# Binding a Bro-N Domain: Questions and Answers

Target, the Bro-N domain-containing protein from Desulfovibrio sp. An276: MLAETVFTDDKQRKVRVFREDNLLLFVARDILSSLDFSQKAINNIGKSFSSVPEEWKRYRIIPTNSGRQTALLVSEAGMFYFLFRSNKPKALGFSKWVAHQVTHYTGADTSNGD

Starting antibody Fv, each chain numbered sequentially from its first residue: VH: QVQLVQSGAEVKKPGSSVKVSCKASGGTFDDYFISWVRQAPGQGLEWMGWINPYNGNTNYAQKFQGRVIITADESSNTAYMELNSLKSEDTAVYYCAKVSWIVDRTGGRLVLAISDIWGQGTMVTVSS VL: DIVLTQTPLSLPVSLGDQASISCRSSQSLLFFLGLSFLHWYLQKPGQSPKLLIYKASDRASGVPDRFSGSGSGTDFTLKISRVEAEDLGVYFCSQWFFLLPETFGAGTKLELK

Structure prediction before any mutation:
């Protein structure tokens, strides 16, 4: 499954977003990377998101730089639940940025802003 | 069931500050934001800001940026709204309210709305 | 900033009348998947506001079915099929998507003729 879009900002934050039926699904790894989580936390993605309810999580095979791999995706509810319980300094700014992206999402390719 | 109880009415002079408290009883703040809204006599509602009590993050309305400070104290289950440099135009009833997380029917979309759970209101009168 | 314009500002009624209140947004409130982040509140005299309708048309818990919300995009309507005494007060529309600034309409006072 190719990313339907990539949410990008001036600070090079990049979050891959997939659409599945009526859901937007956000790549959990990209959330951790945007918040400066350690490589250990990123390598242990399931544990890092263990507090997020299972109904807001999906495991999907997606294309990556290393080929097709299983990745954890979170719904909009799952993502904001994780962000609201984060003490990372960047969490509020990231939350505002993603909320803005979601409210203006049209399904268009994010490369249109070139 | 959670109830929000606010501090009592205050009379203040122009140029001073007021700090209104909002205490949760019968529960905690943890899974929702607290929003502050005011209403001048005979006027509509005006949003001031919210706080996430879990991590202390806030967001303020542009009109109040620089004059309002919203805080929360986990140990007492109390949120506070402080408004500085008071003017007569700040005479109003000040409300705190619980923000509800509303997930759409698909379970994937999050909508926030101020819930039925409001404090009783705190009248702040600013006069010379 | 999103401006919400309510009409009318005052709505005199007799008990048993149908009432209709409009809220117009300066920008579309229609977001991905057809959701509209437009809510309605009732403030009865001497009370704090209470949520009636969220997402344009969904009734909050315990709200009687004589209240209905409709609309999408920029134009929204709250209807009361048969006004009762406990329905008197000021009705506000509000918009809020989460971390973005919340705004309110100026209010519509529903009052006896």
């Amino acid at each position: 499954m190719l990313a339907e879009t990539v949410f990008t900002d001036d600070k090079q934050r990049k979050v891959r977003v997939f659409r599945e039926d009526n859901l937007l699904l956000f790549v959990a790894r990209d959330i951790l990377s945007s918040l400066d989580f350690s490589q250990k936390a990123i390598n242990n993605i399931g544990k890092s998101f263990s507090s997020v309810p299972e109904e807001w999580k999906r495991y999907r095979i997606i294309p990556t730089n290393s080929g097709r791999q299983t990745a954890l995706l979170v719904s909009e509810a799952g993502m904001f639940y994780f962000l609201f319980r984060s003490n990372k300094p960047k969490a509020l700014g990231f939350s505002k940025w993603v909320a803005h992206q979601v409210t203006h999402y049209t399904g268009a390719d994010t490369s249109n802003g070139d | 069931q959670v109830q929000l109880v606010q501090s009592g009415a205050e009379v203040k002079k122009p140029g001073s500050s007021v700090k209104v408290s909002c205490k949760a009883s019968g529960g905690t703040f943890d899974d929702y934001f607290i929003s502050w809204v005011r209403q001048a006599p005979g006027q509509g509602l005006e949003w001031m800001g919210w706080i996430n009590p879990y991590n202390g993050n806030t967001n303020y309305a542009q009109k109040f940026q620089g004059r309002v400070i919203i805080t929360a104290d986990e140990s007492s289950n109390t949120a506070y709204m402080e408004l500085n440099s008071l003017k007569s135009e700040d005479t109003a009833v000040y409300y705190c309210a619980k923000v509800s997380w509303i997930v759409d029917r698909t379970g994937g979309r999050l909508v926030l709305a101020i819930s039925d759970i409001w404090g009783q209101g705190t009248m702040v009168t600013v006069s010379s | 900033d999103i401006v919400l314009t309510q009409t009318p500002l005052s709505l005199p009624v007799s008990l048993g009348d149908q009432a209709s209140i409009s809220c117009r947004s300066s920008q579309s409130l229609l977001f991905f998947l057809g959701l509209s982040f437009l809510h309605w509140y009732l403030q009865k005299p001497g009370q704090s506001p209470k949520l009636l309708i969220y997402k344009a048309s969904d009734r909050a818990s315990g709200v009687p079915d004589r209240f209905s919300g409709s609309g999408s995009g920029t134009d929204f309507t709250l209807k009361i099929s048969r006004v009762e005494a406990e329905d008197l007060g000021v009705y506000f529309c509000s918009q809020w998507f989460f971390l973005l600034p919340e705004t309110f309409g100026a209010g519509t006072k529903l009052e006896l003729k």

Nothing here was tested in the laboratory: the structures and all effects on binding are a model's predictions.

## 1. Heavy p.Phe33Met / light p.Leu99Ile

Q: In the starting design, the first baseline, heavy Phe33 (CDR-H1) packs against target Phe84, and light Leu99 (CDR-L3) lies against target Ser95 and Lys96. What happens when this variant makes them methionine and isoleucine?

A: Predicted binding is far weaker, so the baseline stays. The model finds no reliable placement for the variant, and its new contacts can't be read. One possible reason is that methionine gives up the aromatic ring facing Phe84, but the two mutations aren't separated.

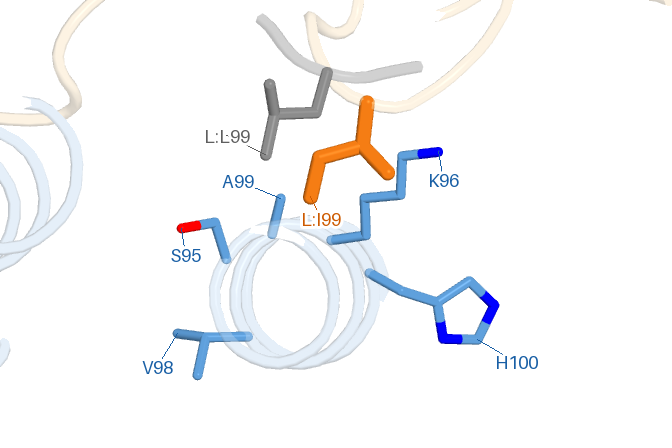
Light p.Leu99Ile laid onto the earlier design's pose, with the old side chain gray, the new one orange and target Ser95, Lys96, Val98, Ala99 and His100 blue. These views use one predicted model apiece and draw its polar contacts as dashes; only those that persist from model to model count as bonds in the text.

## 2. Heavy p.Asn59Gln / light p.Phe32Leu

Q: Heavy Asn59 (CDR-H2) packs on target Lys96. Light Phe32 (CDR-L1) covers target Arg19, Leu24 and Tyr105. Can a longer amide and a smaller aliphatic side chain replace them?

A: The modelled interaction gets weaker, and the variant is dropped. Again the predicted pose is too uncertain to show what the new residues touch. Leucine is smaller than phenylalanine and may cover less of that three-residue patch, though the glutamine could equally be at fault.

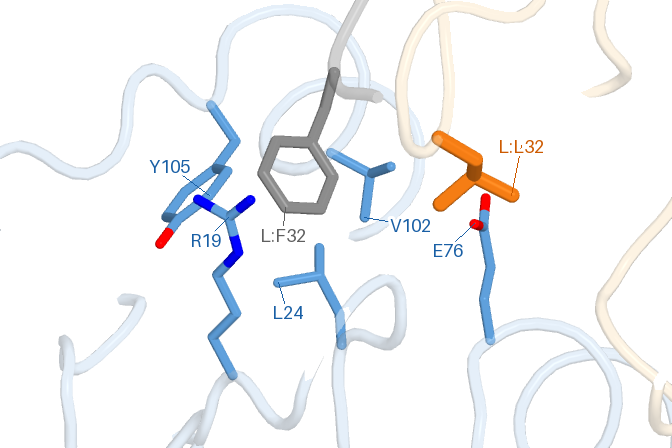
Light p.Phe32Leu laid onto the earlier design's pose, near target Arg19, Leu24, Glu76, Val102 and Tyr105.

## 3. Light p.Phe31Tyr / p.Phe32Arg / p.Leu33Asp

Q: Three neighbours in CDR-L1 change together. Phe31 packs on target Thr103, Phe32 on Arg19, Leu24 and Tyr105, and Leu33 on Asn22. Does a more polar loop suit this surface?

A: The modelled interface improves, and this variant becomes the baseline. Tyr31 hydrogen-bonds to target Glu76 and packs on Val102. Arg32 forms a salt bridge with Glu76, hydrogen-bonds to the backbone of Asn22 and still packs on Leu24. Asp33 only grazes Asn22. Some contacts elsewhere are lost, including the one between heavy Trp101 and target Tyr81. The likely gain is a positive charge and a hydroxyl meeting the acidic Glu76, but the three mutations share the credit.

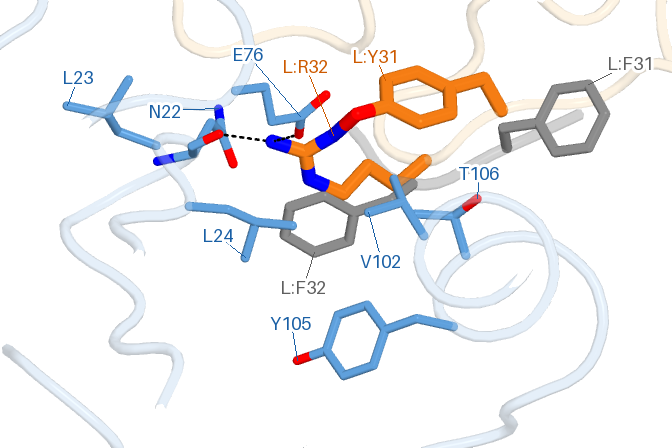
Light p.Phe31Tyr and p.Phe32Arg, with target Asn22, Leu23, Leu24, Glu76, Val102, Tyr105 and Thr106.

## 4. Heavy p.Asn57Arg / light p.Leu30Asp / p.Leu99Ile

Q: Heavy Asn57 (CDR-H2) packs on target Leu92. Light Leu30 has only marginal contact with Thr106, while light Leu99 now packs on Phe84, Ser95 and Lys96. What do arginine, aspartate and isoleucine do here?

A: Predicted binding is weaker, and the baseline holds. Yet the contacts look richer: Arg57 keeps Leu92 and hydrogen-bonds to the backbone of target Ser86, Asn87 and Lys88, while Ile99 adds Leu92 to its neighbours. Asp30 stays marginal, now near Thr103. These contacts don't explain the decline.

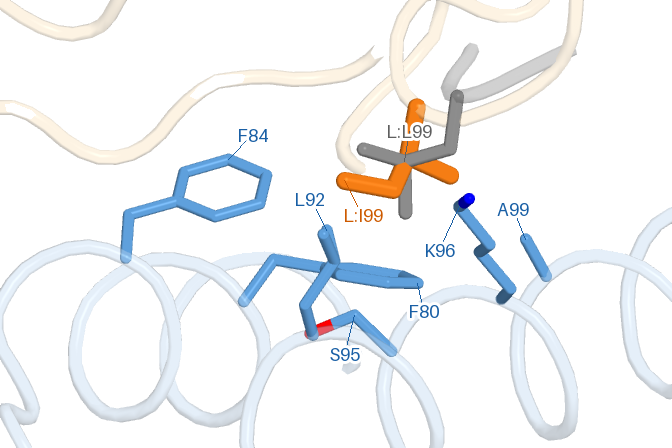
Light p.Leu99Ile, with target Phe80, Phe84, Leu92, Ser95, Lys96 and Ala99.

## 5. Heavy p.Gly107Glu

Q: Gly107 sits in CDR-H3, where its backbone hydrogen-bonds to target Ser75. Does a charged side chain help at this point?

A: The modelled interface is essentially unchanged, so the mutation isn't kept. Glu107 comes only loosely near target Leu23, Arg58 and Ser75. The neighbouring Gly108 now makes backbone hydrogen bonds to Ser75 and Ala77, which may make up for the bond lost at 107.

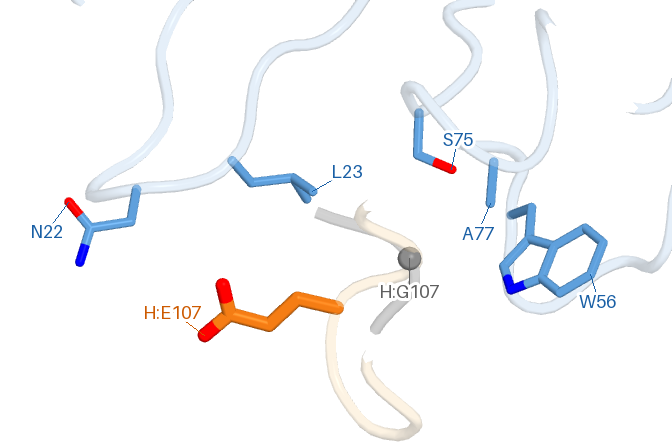
Heavy p.Gly107Glu, with target Asn22, Leu23, Trp56, Ser75 and Ala77.

## 6. Heavy p.Trp101Ile / p.Val103Tyr

Q: Two CDR-H3 residues swap character. Trp101 packs on target Phe84, and Val103 packs on Ala77. Can the aromatic bulk move from one position to the other?

A: Predicted binding stays about level, and the baseline remains. Ile101 still packs on Phe84, while Tyr103 reaches target Trp56, Ala77 and Tyr81. The larger side chain at 103 perhaps offsets the smaller one at 101, but neither is tested alone.

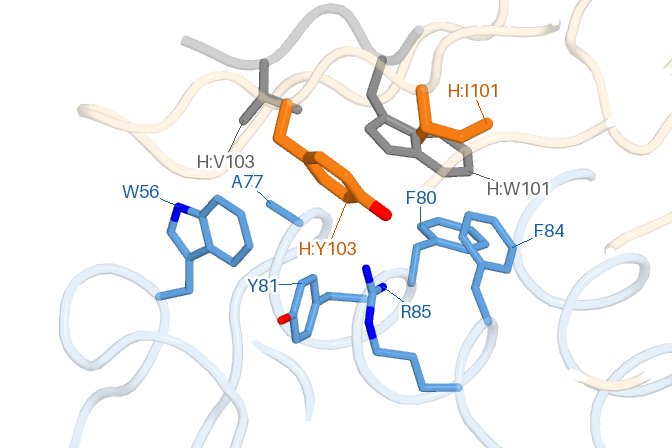
Heavy p.Val103Tyr and p.Trp101Ile, with target Trp56, Ala77, Phe80, Tyr81, Phe84 and Arg85.

## 7. Heavy p.Asp30Ser

Q: Asp30 (CDR-H1) is close to target Arg85 but has no firm contact with it. Does its negative charge matter?

A: Hardly, according to the model: predicted binding is about the same, and the mutation isn't carried forward. Ser30 is just as loosely placed near Arg85. The charge at this position probably contributes little because it never engages the arginine firmly.

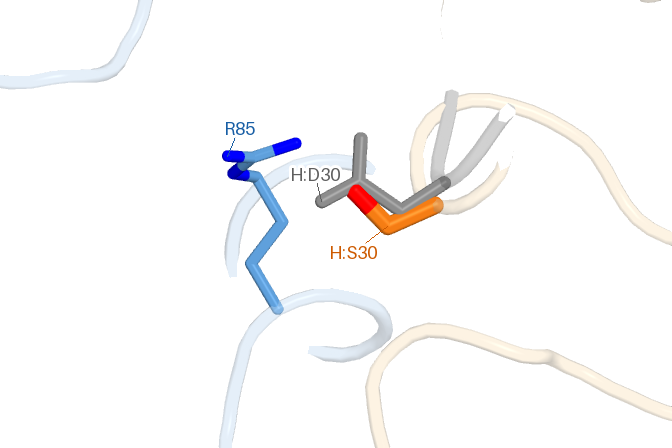
Heavy p.Asp30Ser, with target Arg85.

## 8. Heavy p.Thr58Leu / light p.Phe37Asp

Q: Heavy Thr58 (CDR-H2) lies at the fringe of target Leu92, and light Phe37 (CDR-L1) has no steady target contact. Is there room to improve such quiet positions?

A: Not with this pair: the modelled interface deteriorates, and the baseline stands. Leu58 is still peripheral, near Leu92 and Lys96, and Asp37 touches nothing steadily. Light Leu99 loses its packing on Phe84, while heavy Trp101 gains Tyr81. The direct contacts leave the result largely unexplained.

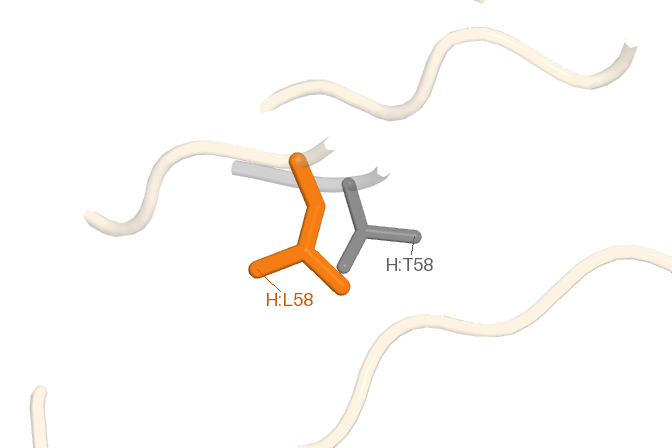
Heavy p.Thr58Leu, with no target residue close enough to be drawn.

## 9. Heavy p.Leu110Val / p.Val111Met

Q: Late in CDR-H3, Leu110 packs on target Phe80, and Val111 on Ala77 and Phe80. What if the first shrinks and the second lengthens?

A: Predicted binding barely changes, and the baseline is kept. Val110 now packs on Glu76, and Met111 has no steady contact. Packing on Phe80 from these two positions therefore seems dispensable in this variant, though the contacts don't show what compensates.

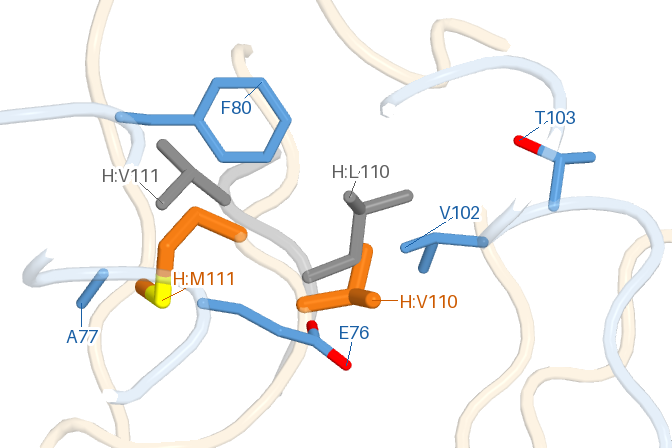
Heavy p.Leu110Val and p.Val111Met, with target Glu76, Ala77, Phe80, Val102 and Thr103.

## 10. Light p.Phe97Ile

Q: Phe97 (CDR-L3) packs on target Thr103. Does this spot need an aromatic ring?

A: Apparently not. The modelled interaction gets stronger, and the variant becomes the new baseline. Ile97 still packs on Thr103, now joined by light Phe37, and heavy Gly108 regains its backbone hydrogen bond with target Ala77. A compact aliphatic side chain probably suits the small threonine well enough. This mutation is alone, so the predicted gain belongs to it.

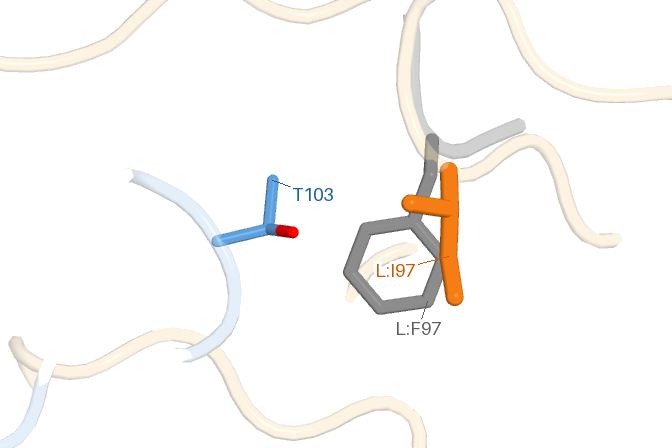
Light p.Phe97Ile, with target Thr103.

## 11. Heavy p.Arg109Thr / p.Val111Trp / light p.Tyr31Leu

Q: Heavy Arg109 (CDR-H3) packs on target Asn22, and Val111 sits loosely by Glu76, Ala77 and Phe80. Light Tyr31 hydrogen-bonds to Glu76 and packs on Val102 and Thr103. Can a tryptophan at 111 take over?

A: It takes over the contacts, but predicted binding is weaker and the baseline stays. Trp111 hydrogen-bonds to Glu76 and packs on Phe80, Val102 and Thr103. Leu31 has no steady contact, and Thr109 is only marginally near Glu76. Leucine's side chain can't hydrogen-bond to Glu76, which may be part of the cost.

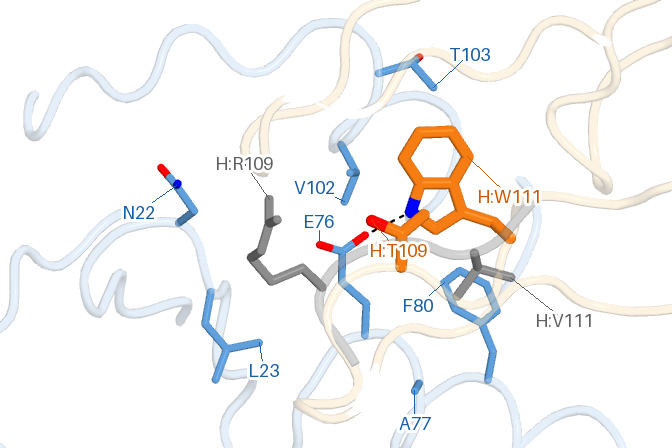
Heavy p.Val111Trp and p.Arg109Thr, with target Asn22, Leu23, Glu76, Ala77, Phe80, Val102 and Thr103.

## 12. Heavy p.Trp50Glu

Q: Trp50 (CDR-H2) packs on target Leu92. What does an acidic residue do in its place?

A: Predicted binding becomes far weaker, so the mutation is rejected. Glu50 makes no steady target contact. A charged side chain is a poor partner for a greasy leucine, and the tryptophan's large surface is gone. With only one mutation, the predicted loss can be assigned to this position.

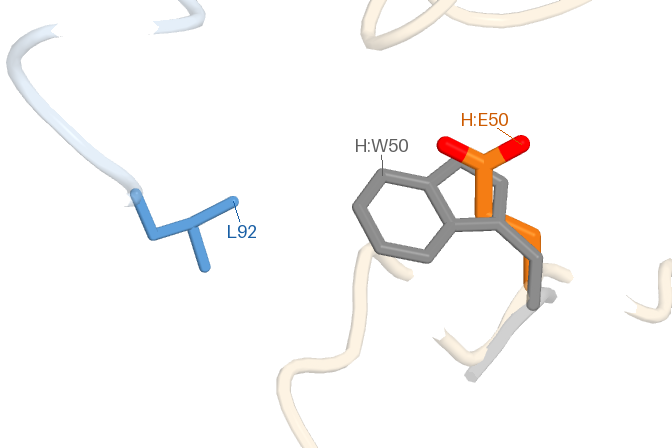
Heavy p.Trp50Glu, with target Leu92.

## 13. Heavy p.Tyr54Glu / p.Val103Leu / light p.Tyr31Met

Q: Heavy Tyr54 (CDR-H2) packs on target Arg85, and Val103 (CDR-H3) on Trp56. Light Tyr31 contacts Glu76, Val102 and Thr103. Would a salt bridge to Arg85 repay changes at the other two?

A: The salt bridge from Glu54 does form in the model, yet the predicted interaction is far weaker, and the baseline is unchanged. Leu103 and Met31 hold no steady contact, and the whole pose shifts. Methionine, like leucine before it, can't replace tyrosine's hydrogen bond, but the three effects can't be separated.

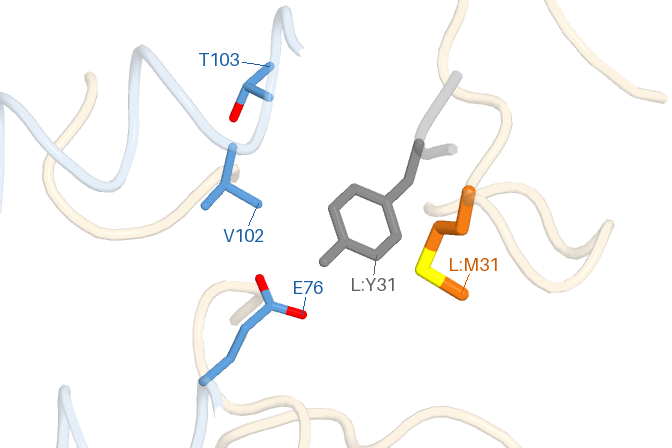
Light p.Tyr31Met, with target Glu76, Val102 and Thr103.

## 14. Heavy p.Asn52Phe

Q: The side chain of Asn52 (CDR-H2) hydrogen-bonds to the backbone of target Phe84. Could aromatic packing serve instead?

A: The modelled interface deteriorates badly, and the baseline remains. Phe52 does pack on Phe84 and Arg85, but phenylalanine's side chain can't make the lost hydrogen bond. That is the likely reason, and this mutation stands alone. Heavy Asn59 also loses its packing on Lys96.

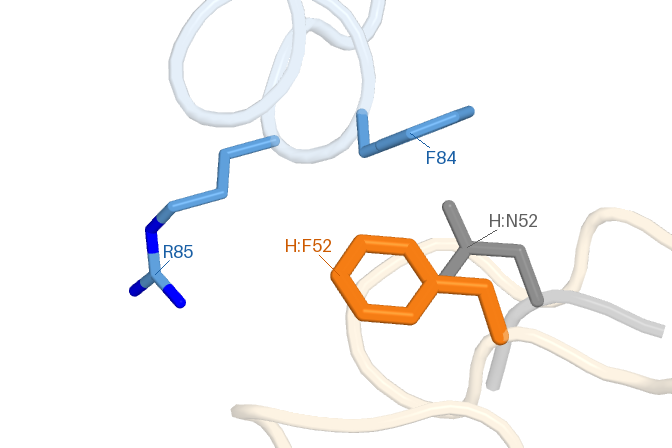
Heavy p.Asn52Phe, with target Phe84 and Arg85.

## 15. Heavy p.Tyr54Glu / light p.Ile97His

Q: Glu54 returns, this time with histidine replacing light Ile97, which packs on target Thr103. Heavy Tyr54 again starts out packed on Arg85. Does the salt bridge pay off in this setting?

A: No. Predicted binding is far weaker, and the variant is discarded. Glu54 pairs with Arg85 once more, but His97 has no steady contact, the pose shifts, and heavy Asn59 loses Lys96. One salt bridge probably doesn't offset these losses, though the share due to each mutation is unknown.

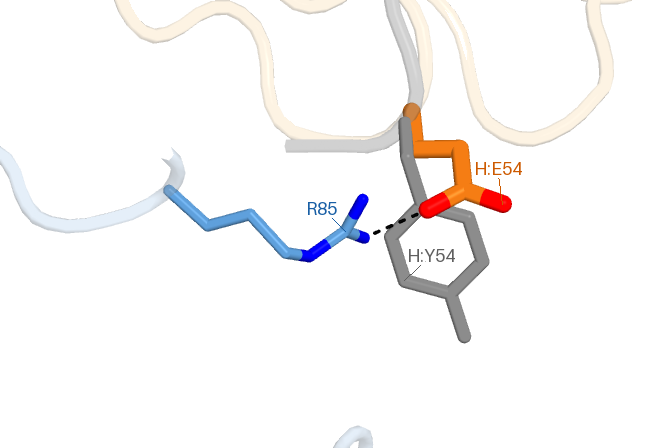
Heavy p.Tyr54Glu, with the old binder laid onto the new pose and target Arg85 shown.

## 16. Heavy p.Asn57Met / p.Gly108Glu

Q: Asn57 (CDR-H2) packs on target Leu92, and Gly108 (CDR-H3) shares a backbone-to-backbone hydrogen bond with Ala77. What do a longer, greasier side chain and an acidic one bring?

A: The modelled interaction gets stronger, and this variant becomes the baseline. Met57 packs on Phe84. Glu108 packs on Leu23 and hydrogen-bonds to Ser75 and to the backbone of Ala77. The pose shifts, and heavy Asp31 loses its salt bridge with Arg85. Glu108's new polar contacts plausibly help, but the pair is never split.

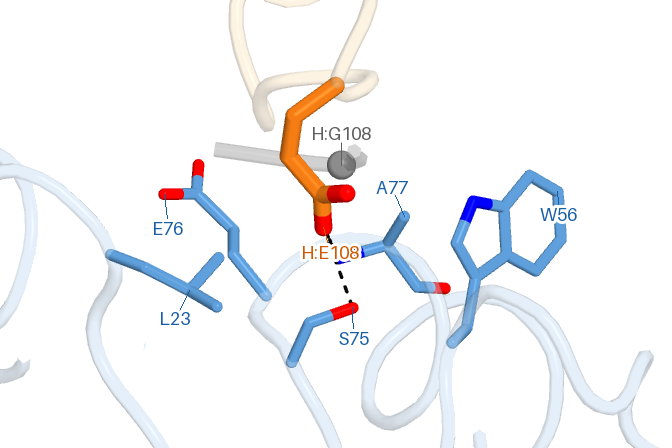
Heavy p.Gly108Glu, with target Leu23, Trp56, Ser75, Glu76 and Ala77.

## The final design

The last baseline is the overall best, with predicted binding far stronger than the start's. It carries heavy p.Asn57Met / p.Gly108Glu and light p.Phe31Tyr / p.Phe32Arg / p.Leu33Asp / p.Phe97Ile.

Final design: VH: QVQLVQSGAEVKKPGSSVKVSCKASGGTFDDYFISWVRQAPGQGLEWMGWINPYNGMTNYAQKFQGRVIITADESSNTAYMELNSLKSEDTAVYYCAKVSWIVDRTGERLVLAISDIWGQGTMVTVSS VL: DIVLTQTPLSLPVSLGDQASISCRSSQSLLYRDGLSFLHWYLQKPGQSPKLLIYKASDRASGVPDRFSGSGSGTDFTLKISRVEAEDLGVYFCSQWIFLLPETFGAGTKLELK

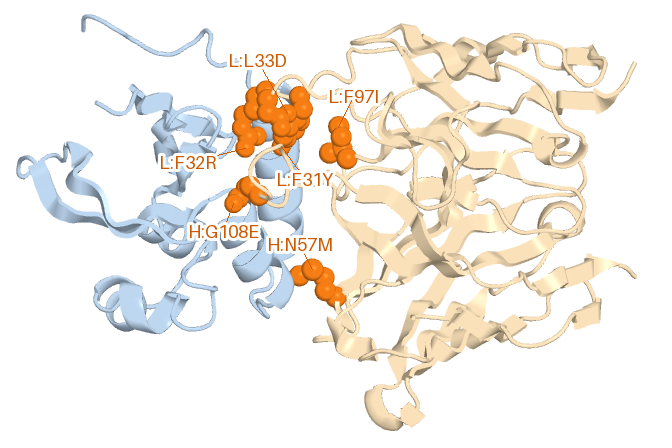
The whole final complex, with the target pale blue, the binder pale orange and the side chains that differ from the start shown as orange spheres.

## What this target wants from a binder

Q: Which positions carry the interface, and what does each need?

A: The predictions most clearly favor two residues in CDR-H2: heavy Trp50, a large aromatic against target Leu92, and heavy Asn52, a polar side chain that hydrogen-bonds to the backbone of Phe84. Each fails badly when replaced alone. In the light chain, they favor tyrosine at 31 and arginine at 32, both facing Glu76, although these arrive together with Asp33. Ile97 is the one gain tied to a single mutation, a compact aliphatic beside Thr103. Met57 and Glu108 in the heavy chain are favored as a pair.

Q: What is best avoided?

A: The predictions disfavor acid at heavy 50 and an aromatic at heavy 52. More tentatively, they speak against glutamate at heavy 54, leucine or methionine at light 31, and isoleucine at light 99, since these appear only in mixed variants that lose. Heavy 30 and 107 seem tolerant of the single changes tried. Above all, a new contact isn't proof of a better interface: several variants gain salt bridges, hydrogen bonds or packing and are still predicted to bind more weakly.